# Minibinder design review: a DUF1667 domain-containing protein

## The starting design and how it sits

The target is a DUF1667 domain-containing protein, or possibly one domain of it, and the binder is an 89-residue minibinder.

Target sequence: MEKKELTCIGCPVGCSITVKREGEEIVSVEGNSCRIGDRYARSEVTNPVRTLTSTVLITDGVIPRVSVRTTQAVPKGKIADCMREIDRLRLQAPVPIGETILKDIAGTGVDVIVTKNVDRI

Starting binder sequence: MKISDVQWAIFEFQDGAEDIEDPEDRAKFEDFIDSLIDFFANEGYNKKKDRKKMVKDLKKMMKMVKKHKDLDDLYAALEDFKANLEALA

This is the structural model for those sequences.
Amino acid sequence: MEKKELTCIGCPVGCSITVKREGEEIVSVEGNSCRIGDRYARSEVTNPVRTLTSTVLITDGVIPRVSVRTTQAVPKGKIADCMREIDRLRLQAPVPIGETILKDIAGTGVDVIVTKNVDRI
Amino acid sequence: MKISDVQWAIFEFQDGAEDIEDPEDRAKFEDFIDSLIDFFANEGYNKKKDRKKMVKDLKKMMKMVKKHKDLDDLYAALEDFKANLEALA
Repeated sequence: MEKKELTCIGCPVGCSITVKREGEEIVSVEGNSCRIGDRYARSEVTNPVRTLTSTVLITDGVIPRVSVRTTQAVPKGKIADCMREIDRLRLQAPVPIGETILKDIAGTGVDVIVTKNVDRI
Repeated sequence: MKISDVQWAIFEFQDGAEDIEDPEDRAKFEDFIDSLIDFFANEGYNKKKDRKKMVKDLKKMMKMVKKHKDLDDLYAALEDFKANLEALA
């Protein structure tokens, strides 16, 4: 029997949730105040997702790299592939904040955007 | 050590911080991560020696998070780490 303790981020209540597992099977979810918390806990232990923030090399920019992020959370198991795709990116200044620089990263259906304006030198 | 190795270490630190329950404390870590990302974007940190030390320091702080110990010690380590980053700029 494995236990995982989580704090629900799906609502402002922030319930403390305990998920008990036996192998790959979820045995119980306790401590949630609502269905949002129950669904969150089950998803987190079976298919964890994470937003990825990183940087990309930019040519002729006032700074040498630009901050980027995925527009949505991606499966945690895909993060390595996402990092490799981002690491290969090379941008040319100027780039505006919110510019989509990569679509469908690692086959996830999620895009990558820049999070800062970078002017050209 | 590559810049991608540093970016991986930052992700691993952020992932390890998911166990922090207090929303105010989680917000502090998110702000710290944003500060790290801004530092790398602005400074173009490329010296191998400095990258290796940075990864080592991030891994040390990740262990403090995983232990679920008194977060005051962690916050002190985060502030020291930020000061060291600014000194490299």

Nothing here is measured in a lab: every structure and outcome is a computed prediction.

On the binder's helix 1, Gln7 hydrogen-bonds to target strand residues Ser54 and Thr55, and Trp8 rests against Ile79, Ala80 and Met83 on a target helix. Binder Phe11 lies against target Arg50 and Ile79. Binder Asp15 forms salt bridges with target Arg50 and Lys76, and binder Glu18 also meets Arg50.

On helix 2, binder Ile37 contacts target Thr53 and Ser67. Binder Ala41 touches target Val66 and makes a backbone-to-backbone hydrogen bond with target Arg65.

All mutations are in the binder, and each mutant is made from the running best and compared with it.

## The face of helix 1

With Gln7→Arg and Trp8→Leu, the predicted affinity for the target falls steeply. The mutant cannot be placed reliably, so its contacts are unknown. Arginine may be too long for the hydrogen bonds to target Ser54 and Thr55, and leucine offers the target helix less surface than tryptophan, but the effects cannot be separated.

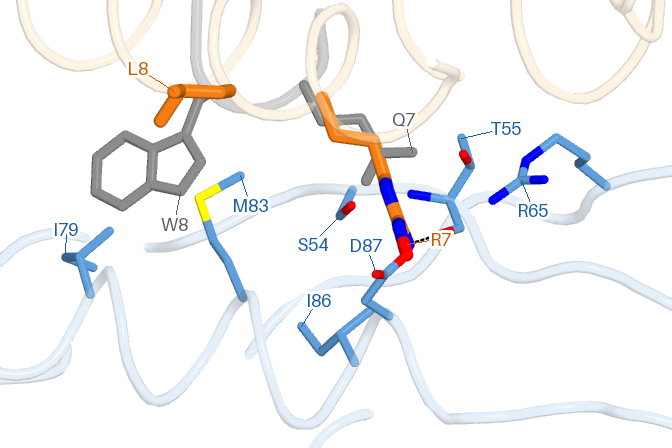
Gln7→Arg and Trp8→Leu near target Ser54, Thr55, Ile79 and Met83, with old side chains in gray, new ones in orange and target residues in blue. These views use one predicted model apiece and draw its polar contacts as dashes; a bond that most other predictions lack is treated as absent in the text.

Carrying Gln7→Asn, the binder is about unchanged in predicted binding. The shorter amide still hydrogen-bonds to target Ser54 and Thr55, which suggests that either length can reach these hydroxyl-bearing residues. The starting design remains the running best.

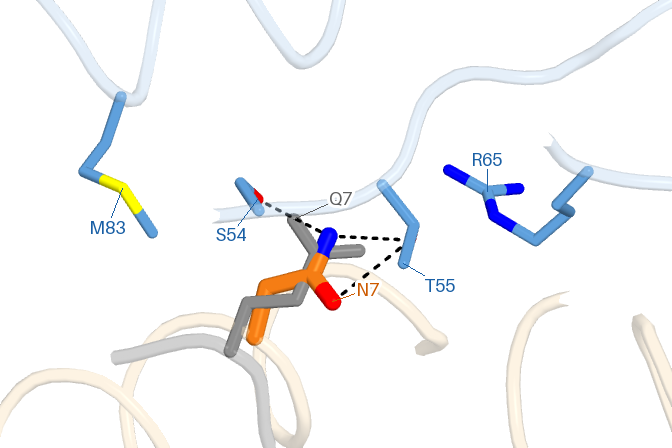
Gln7→Asn beside target Ser54, Thr55, Arg65 and Met83.

Introduce Phe11→Arg and predicted binding declines. The phenyl ring lies against target Arg50 and Ile79, whereas the mutant has no dependable docking position. A flexible, positive side chain is plausibly a poor partner for both another arginine and a hydrocarbon surface.

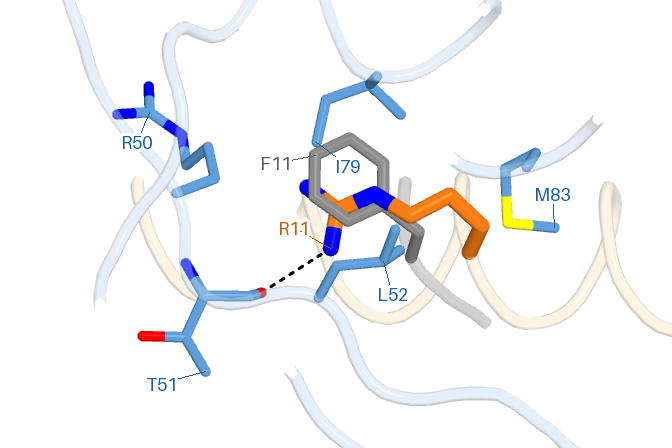
Phe11→Arg among target Arg50, Leu52, Ile79 and Met83.

## Helix 2, the loops and their neighbors on helix 1

With Glu21→Lys, Ile37→Val and Phe40→Ala, the computed affinity rises. Val37 keeps isoleucine's contacts with target Thr53 and Ser67. Position 40 grazes target Thr55 and Arg65 as phenylalanine and only Arg65 as alanine, while loop position 21 stays marginal. Binder Phe11 gains a contact with target Leu52. Less bulk on helix 2 may let the binder settle better, though no single mutation can take the credit. This mutant becomes the running best.

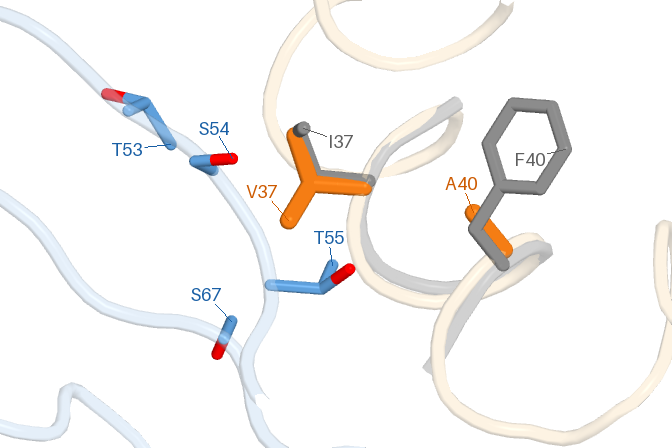
Ile37→Val and Phe40→Ala opposite target Thr53, Ser54, Thr55 and Ser67.

Carrying Phe11→His and Asn46→Ala, the binder is severely impaired in predicted binding. In the running best, Phe11 covers target Arg50, Leu52 and Ile79, and Asn46 only brushes target Pro64. No trustworthy complex emerges for the mutant, so it is unclear whether the ring swap, the loop change or their combination is responsible.

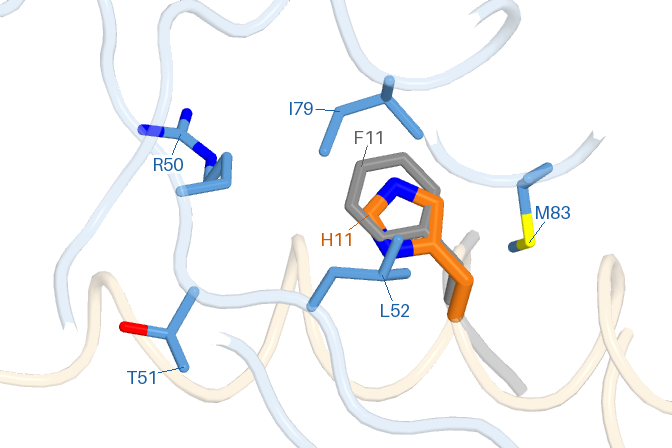
Phe11→His near target Arg50, Leu52 and Ile79, with the mutant laid onto the earlier design's pose.

Introduce Ile3→Thr, Glu18→Asn and Ala41→Tyr and the model predicts a large decline in binding. The original Ile3 leans on target Arg65, Glu18 on target Arg50, and Ala41 on target Arg65 and Val66. The mutant's placement is uncertain. Tyrosine could crowd the close approach needed for the backbone bond to Arg65, although the other mutations may also contribute.

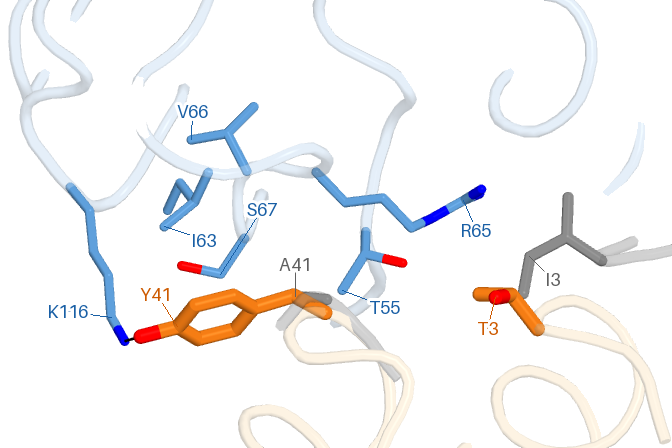
Ala41→Tyr and Ile3→Thr around target Thr55, Arg65, Val66 and Ser67.

With Phe11→Tyr and Ala41→Leu, the expected affinity falls. Tyr11 keeps target Ile79 but loses target Arg50 and Leu52. Leu41 extends its contacts to target Thr55 and Ser67, yet the backbone hydrogen bond to target Arg65 disappears. The larger side chain may hold the backbones apart, though the losses at position 11 could matter as much.

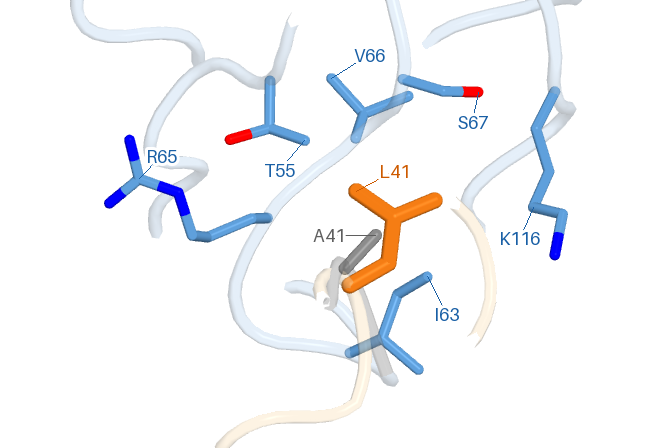
Ala41→Leu against target Thr55, Arg65, Val66 and Ser67.

Carrying Ser4→Tyr and Asp15→Met, the binder is impaired in modelled binding, and its position on the target is unresolved. Ser4 only skims target Asp87, while Asp15 pairs with target Arg50 and Lys76. Methionine cannot form those salt bridges, which is one possible cause; the added bulk at position 4 is another.

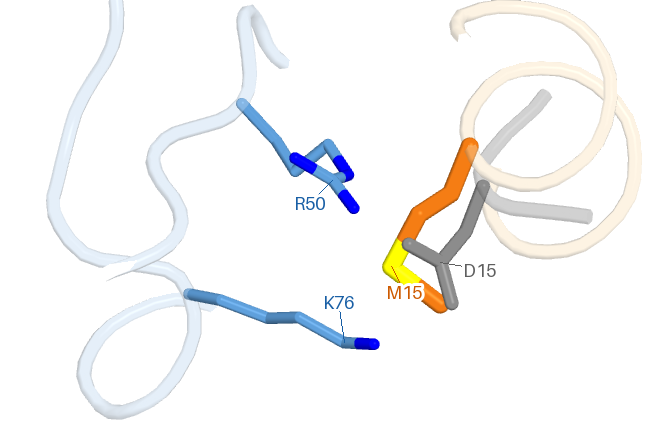
Asp15→Met near target Arg50 and Lys76, with the mutant laid onto the earlier design's pose.

## The target strand and the loop after helix 2

Introduce Gln7→Asn and Tyr45→Glu and predicted binding improves greatly. In the running best, Gln7 hydrogen-bonds to target Ser54, Thr55, Arg65 and Asp87. Asn7 keeps to Ser54 and Thr55 and adds a bond to the Thr55 backbone. Glu45 rests on target Pro64, whereas tyrosine has no lasting contact.

The binder also shifts. Its Ile10 now meets target Thr53, its Gln14 hydrogen-bonds to that residue, and its Glu43 lies along target Arg65. Binder Val37 leaves target Thr53 and Ser67, and binder Ala41 stops packing against Arg65. Since Gln7→Asn alone is neutral in the starting design, the gain may depend on Glu45 or on the mutations already carried. This mutant becomes the running best.

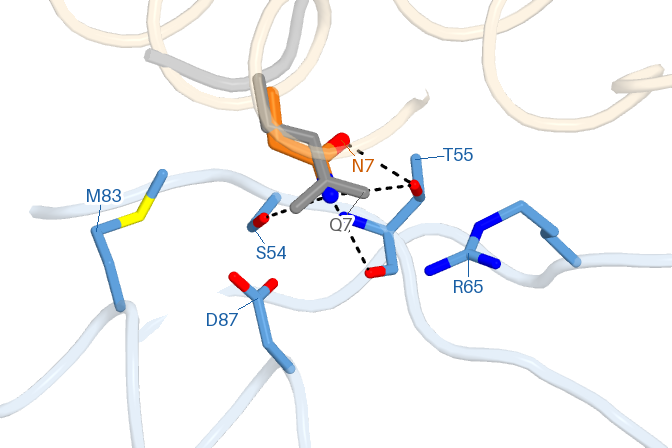
Gln7→Asn beside target Ser54, Thr55, Arg65 and Asp87.

With Gln14→Tyr and Glu43→Asp, the predicted affinity drops sharply. Tyr14 touches target Thr53 but loses glutamine's hydrogen bonds to it, including the one to its backbone. Asp43 keeps the salt bridge with target Arg65 without glutamate's packing. Binder Glu45 leaves target Pro64, while binder Asn7 gains a bond to target Asp87. Hydrogen bonding and side-chain reach may both matter here.

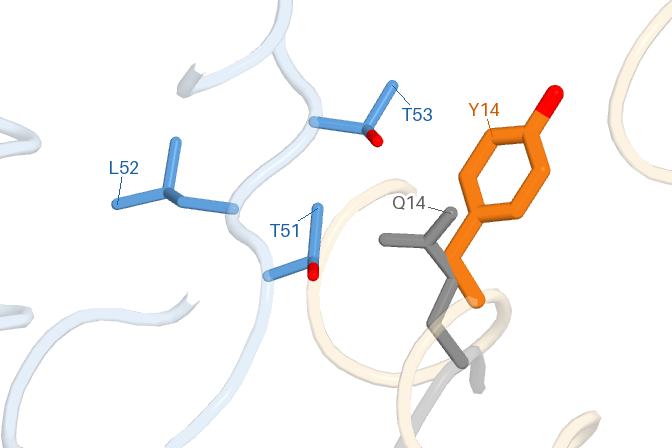
Gln14→Tyr alongside target Thr51, Leu52 and Thr53.

Carrying Ser4→Arg, Glu18→Gln and Glu45→Asp, the binder is much weaker in computed binding. Arg4 gains a salt bridge with target Asp87, Gln18 engages target Arg50 more fully, and binder Val37 regains target Ser67. However, the shorter Asp45 leaves target Pro64, and binder Ile10 loses target Thr53. The new peripheral contacts appear not to compensate for these losses.

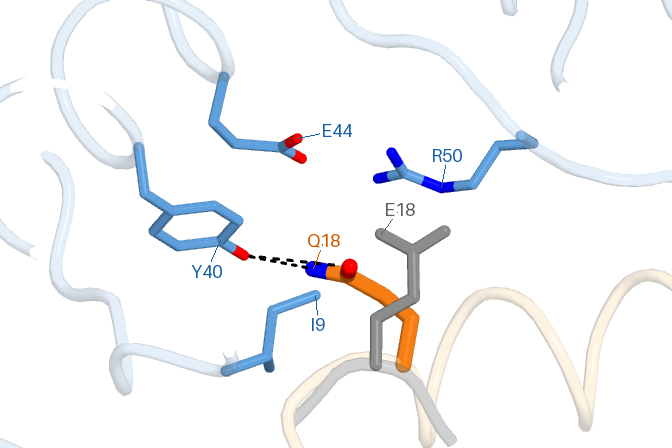
Glu18→Gln near target Ile9, Tyr40, Glu44 and Arg50, with the old binder laid onto the new pose.

Introduce Ile10→Leu, Phe11→Met and Glu45→Tyr and the prediction is a steep decline in binding. The original residues meet target Thr53, the target's Arg50–Leu52–Ile79 patch and target Pro64, respectively. With all of them altered and no credible docked structure, the cause cannot be assigned.

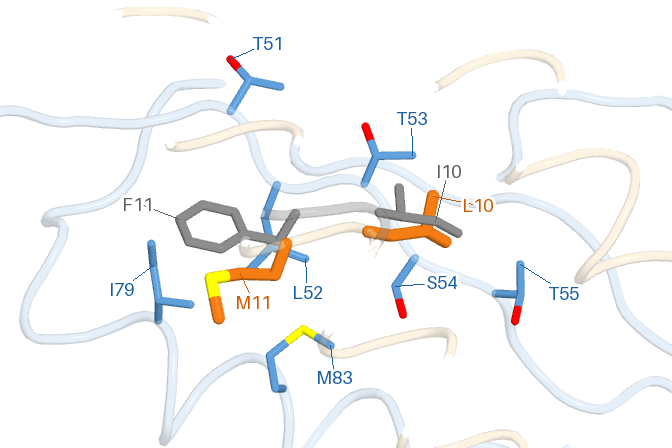
Phe11→Met and Ile10→Leu near target Leu52, Thr53, Ile79 and Met83.

## The hydrophobic patch around target Ile79

With Phe11→His, the predicted affinity rises. Histidine keeps target Leu52 and Ile79 but gives up target Arg50, and the contact with target Pro64 passes from binder Glu45 to Glu43. These contacts do not clearly explain the gain. The same mutation fares badly alongside Asn46→Ala before the binder shifts, so its value seems to depend on context. This mutant becomes the running best.

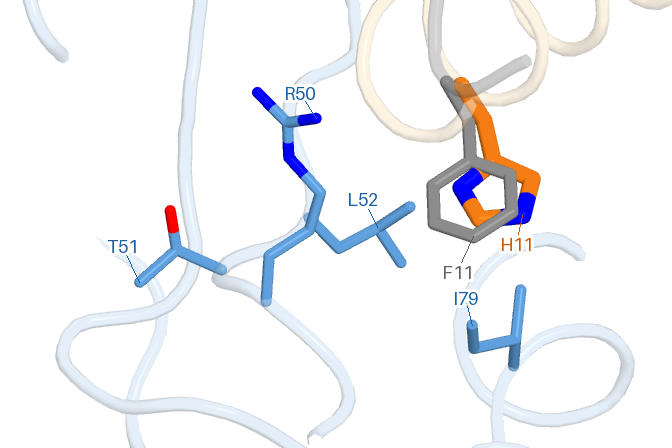
Phe11→His beside target Arg50, Thr51, Leu52 and Ile79.

Carrying Trp8→Met, His11→Ala and Gly44→Ala, the binder is heavily impaired in predicted binding and cannot be positioned with confidence. The mutations remove the rings that cover target Leu52, Ile79 and Met83, a plausible cause. Gly44 makes no steady contact, but replacing it could restrict the loop.

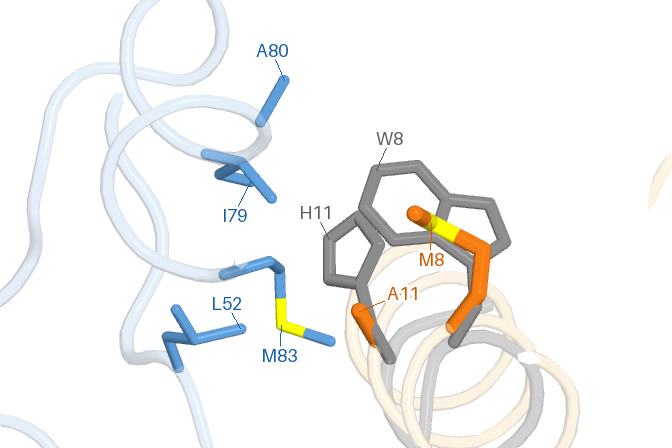
His11→Ala and Trp8→Met facing target Leu52, Ile79, Ala80 and Met83.

Introduce Trp8→Phe, Asp15→Glu and Asp38→Met and modelled binding declines sharply. Phe8 loses target Ile79 and only grazes target Met83, and Met38 gives up aspartate's salt bridge with target Lys116. Glu15 reaches target Arg50 and pairs with target Lys76, whereas Asp15 now only brushes Arg50. That gain apparently cannot offset the losses. Target Pro64 also passes back to binder Glu45.

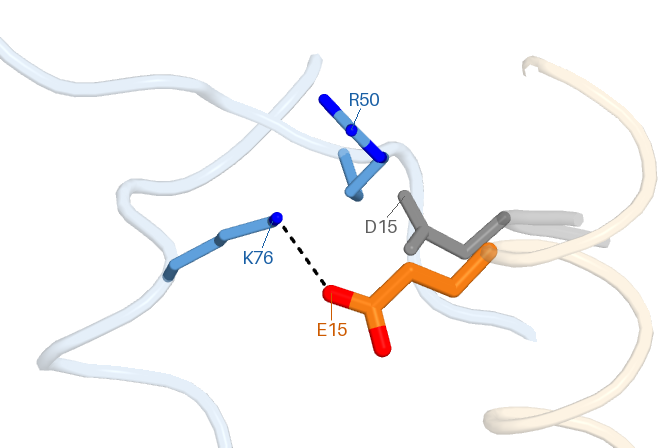
Asp15→Glu near target Arg50 and Lys76.

With His11→Ala, Asn42→Arg and Glu43→Tyr, the expected affinity falls. Ala11 meets target Met83 instead of Leu52 and Ile79. Tyr43 loses the salt bridge and packing with target Arg65 and only skims target Pro64. Arg42 gains a firmer contact with target Ile63, binder Asp15 pairs with target Lys76, and binder Val37 returns to target Thr53, but these seem insufficient replacements.

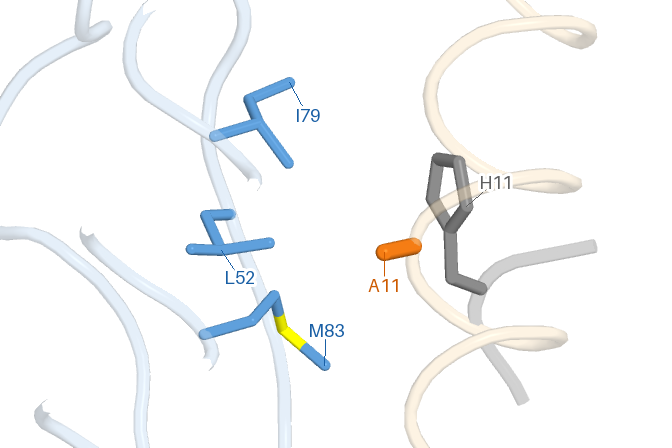
His11→Ala near target Leu52, Ile79 and Met83.

Carrying Trp8→Met alone, the binder is far weaker in predicted binding. Methionine keeps target Met83 but loses target Ile79, and target Pro64 switches from binder Glu43 to Glu45. The broad indole ring seems necessary to span both hydrophobic residues, consistent with the poor results of the mutants bearing leucine or phenylalanine here.

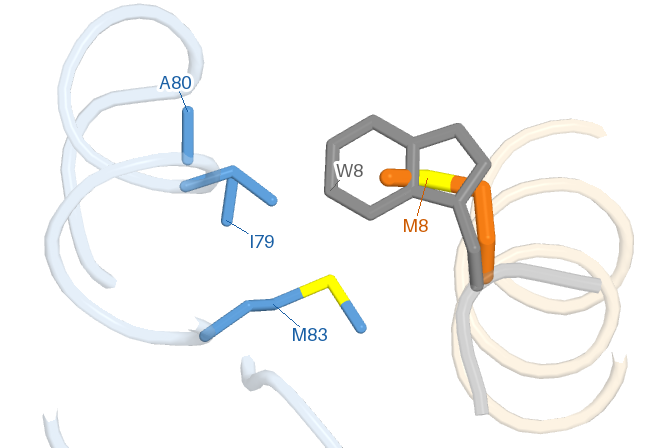
Trp8→Met facing target Ile79, Ala80 and Met83.

## The final design

The overall best carries Gln7→Asn, Phe11→His, Glu21→Lys, Ile37→Val, Phe40→Ala and Tyr45→Glu. It is predicted to bind far better than the starting design, and its interface is modelled with confidence.

Final binder sequence: MKISDVNWAIHEFQDGAEDIKDPEDRAKFEDFIDSLVDFAANEGENKKKDRKKMVKDLKKMMKMVKKHKDLDDLYAALEDFKANLEALA

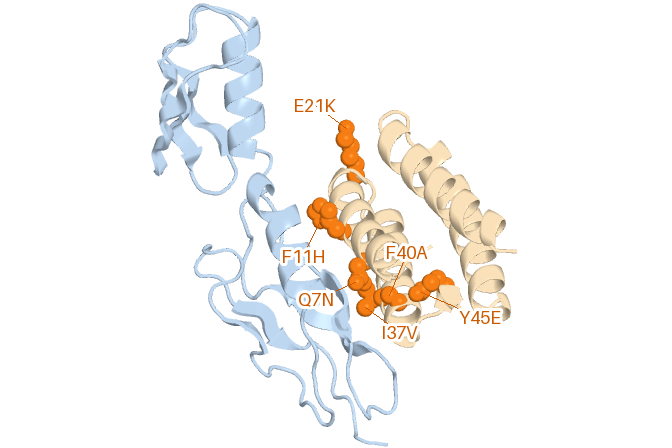
The whole final complex, with the target in pale blue, the binder in pale orange and side chains that differ from the start as orange spheres.

## What this target wants from a binder

At the target's hydrophobic patch, the predictions favor tryptophan at binder position 8, spanning Ile79 and Met83. They favor a compact ring at position 11 against Leu52 and Ile79, with histidine preferred in the final setting.

Along the target strand, they favor an amide at binder position 7 for Ser54 and Thr55, with Ile10 and the hydrogen-bonding Gln14 at target Thr53. Around target Arg65, the favored design has Ile3 for packing, a small Ala41 for the backbone bond and Glu43 for both packing and charge. Binder Asp38 pairs with target Lys116. Apart from position 7, these preferences rest on mutants with several changes and are less certain.

The predictions argue against shrinking Trp8 or putting arginine at position 11 and, more tentatively, against enlarging Ala41 or removing the acids at 38 and 43. New peripheral salt bridges do not rescue mutants that lose central contacts, and a mutation's effect is worth rechecking whenever the binder shifts on the target.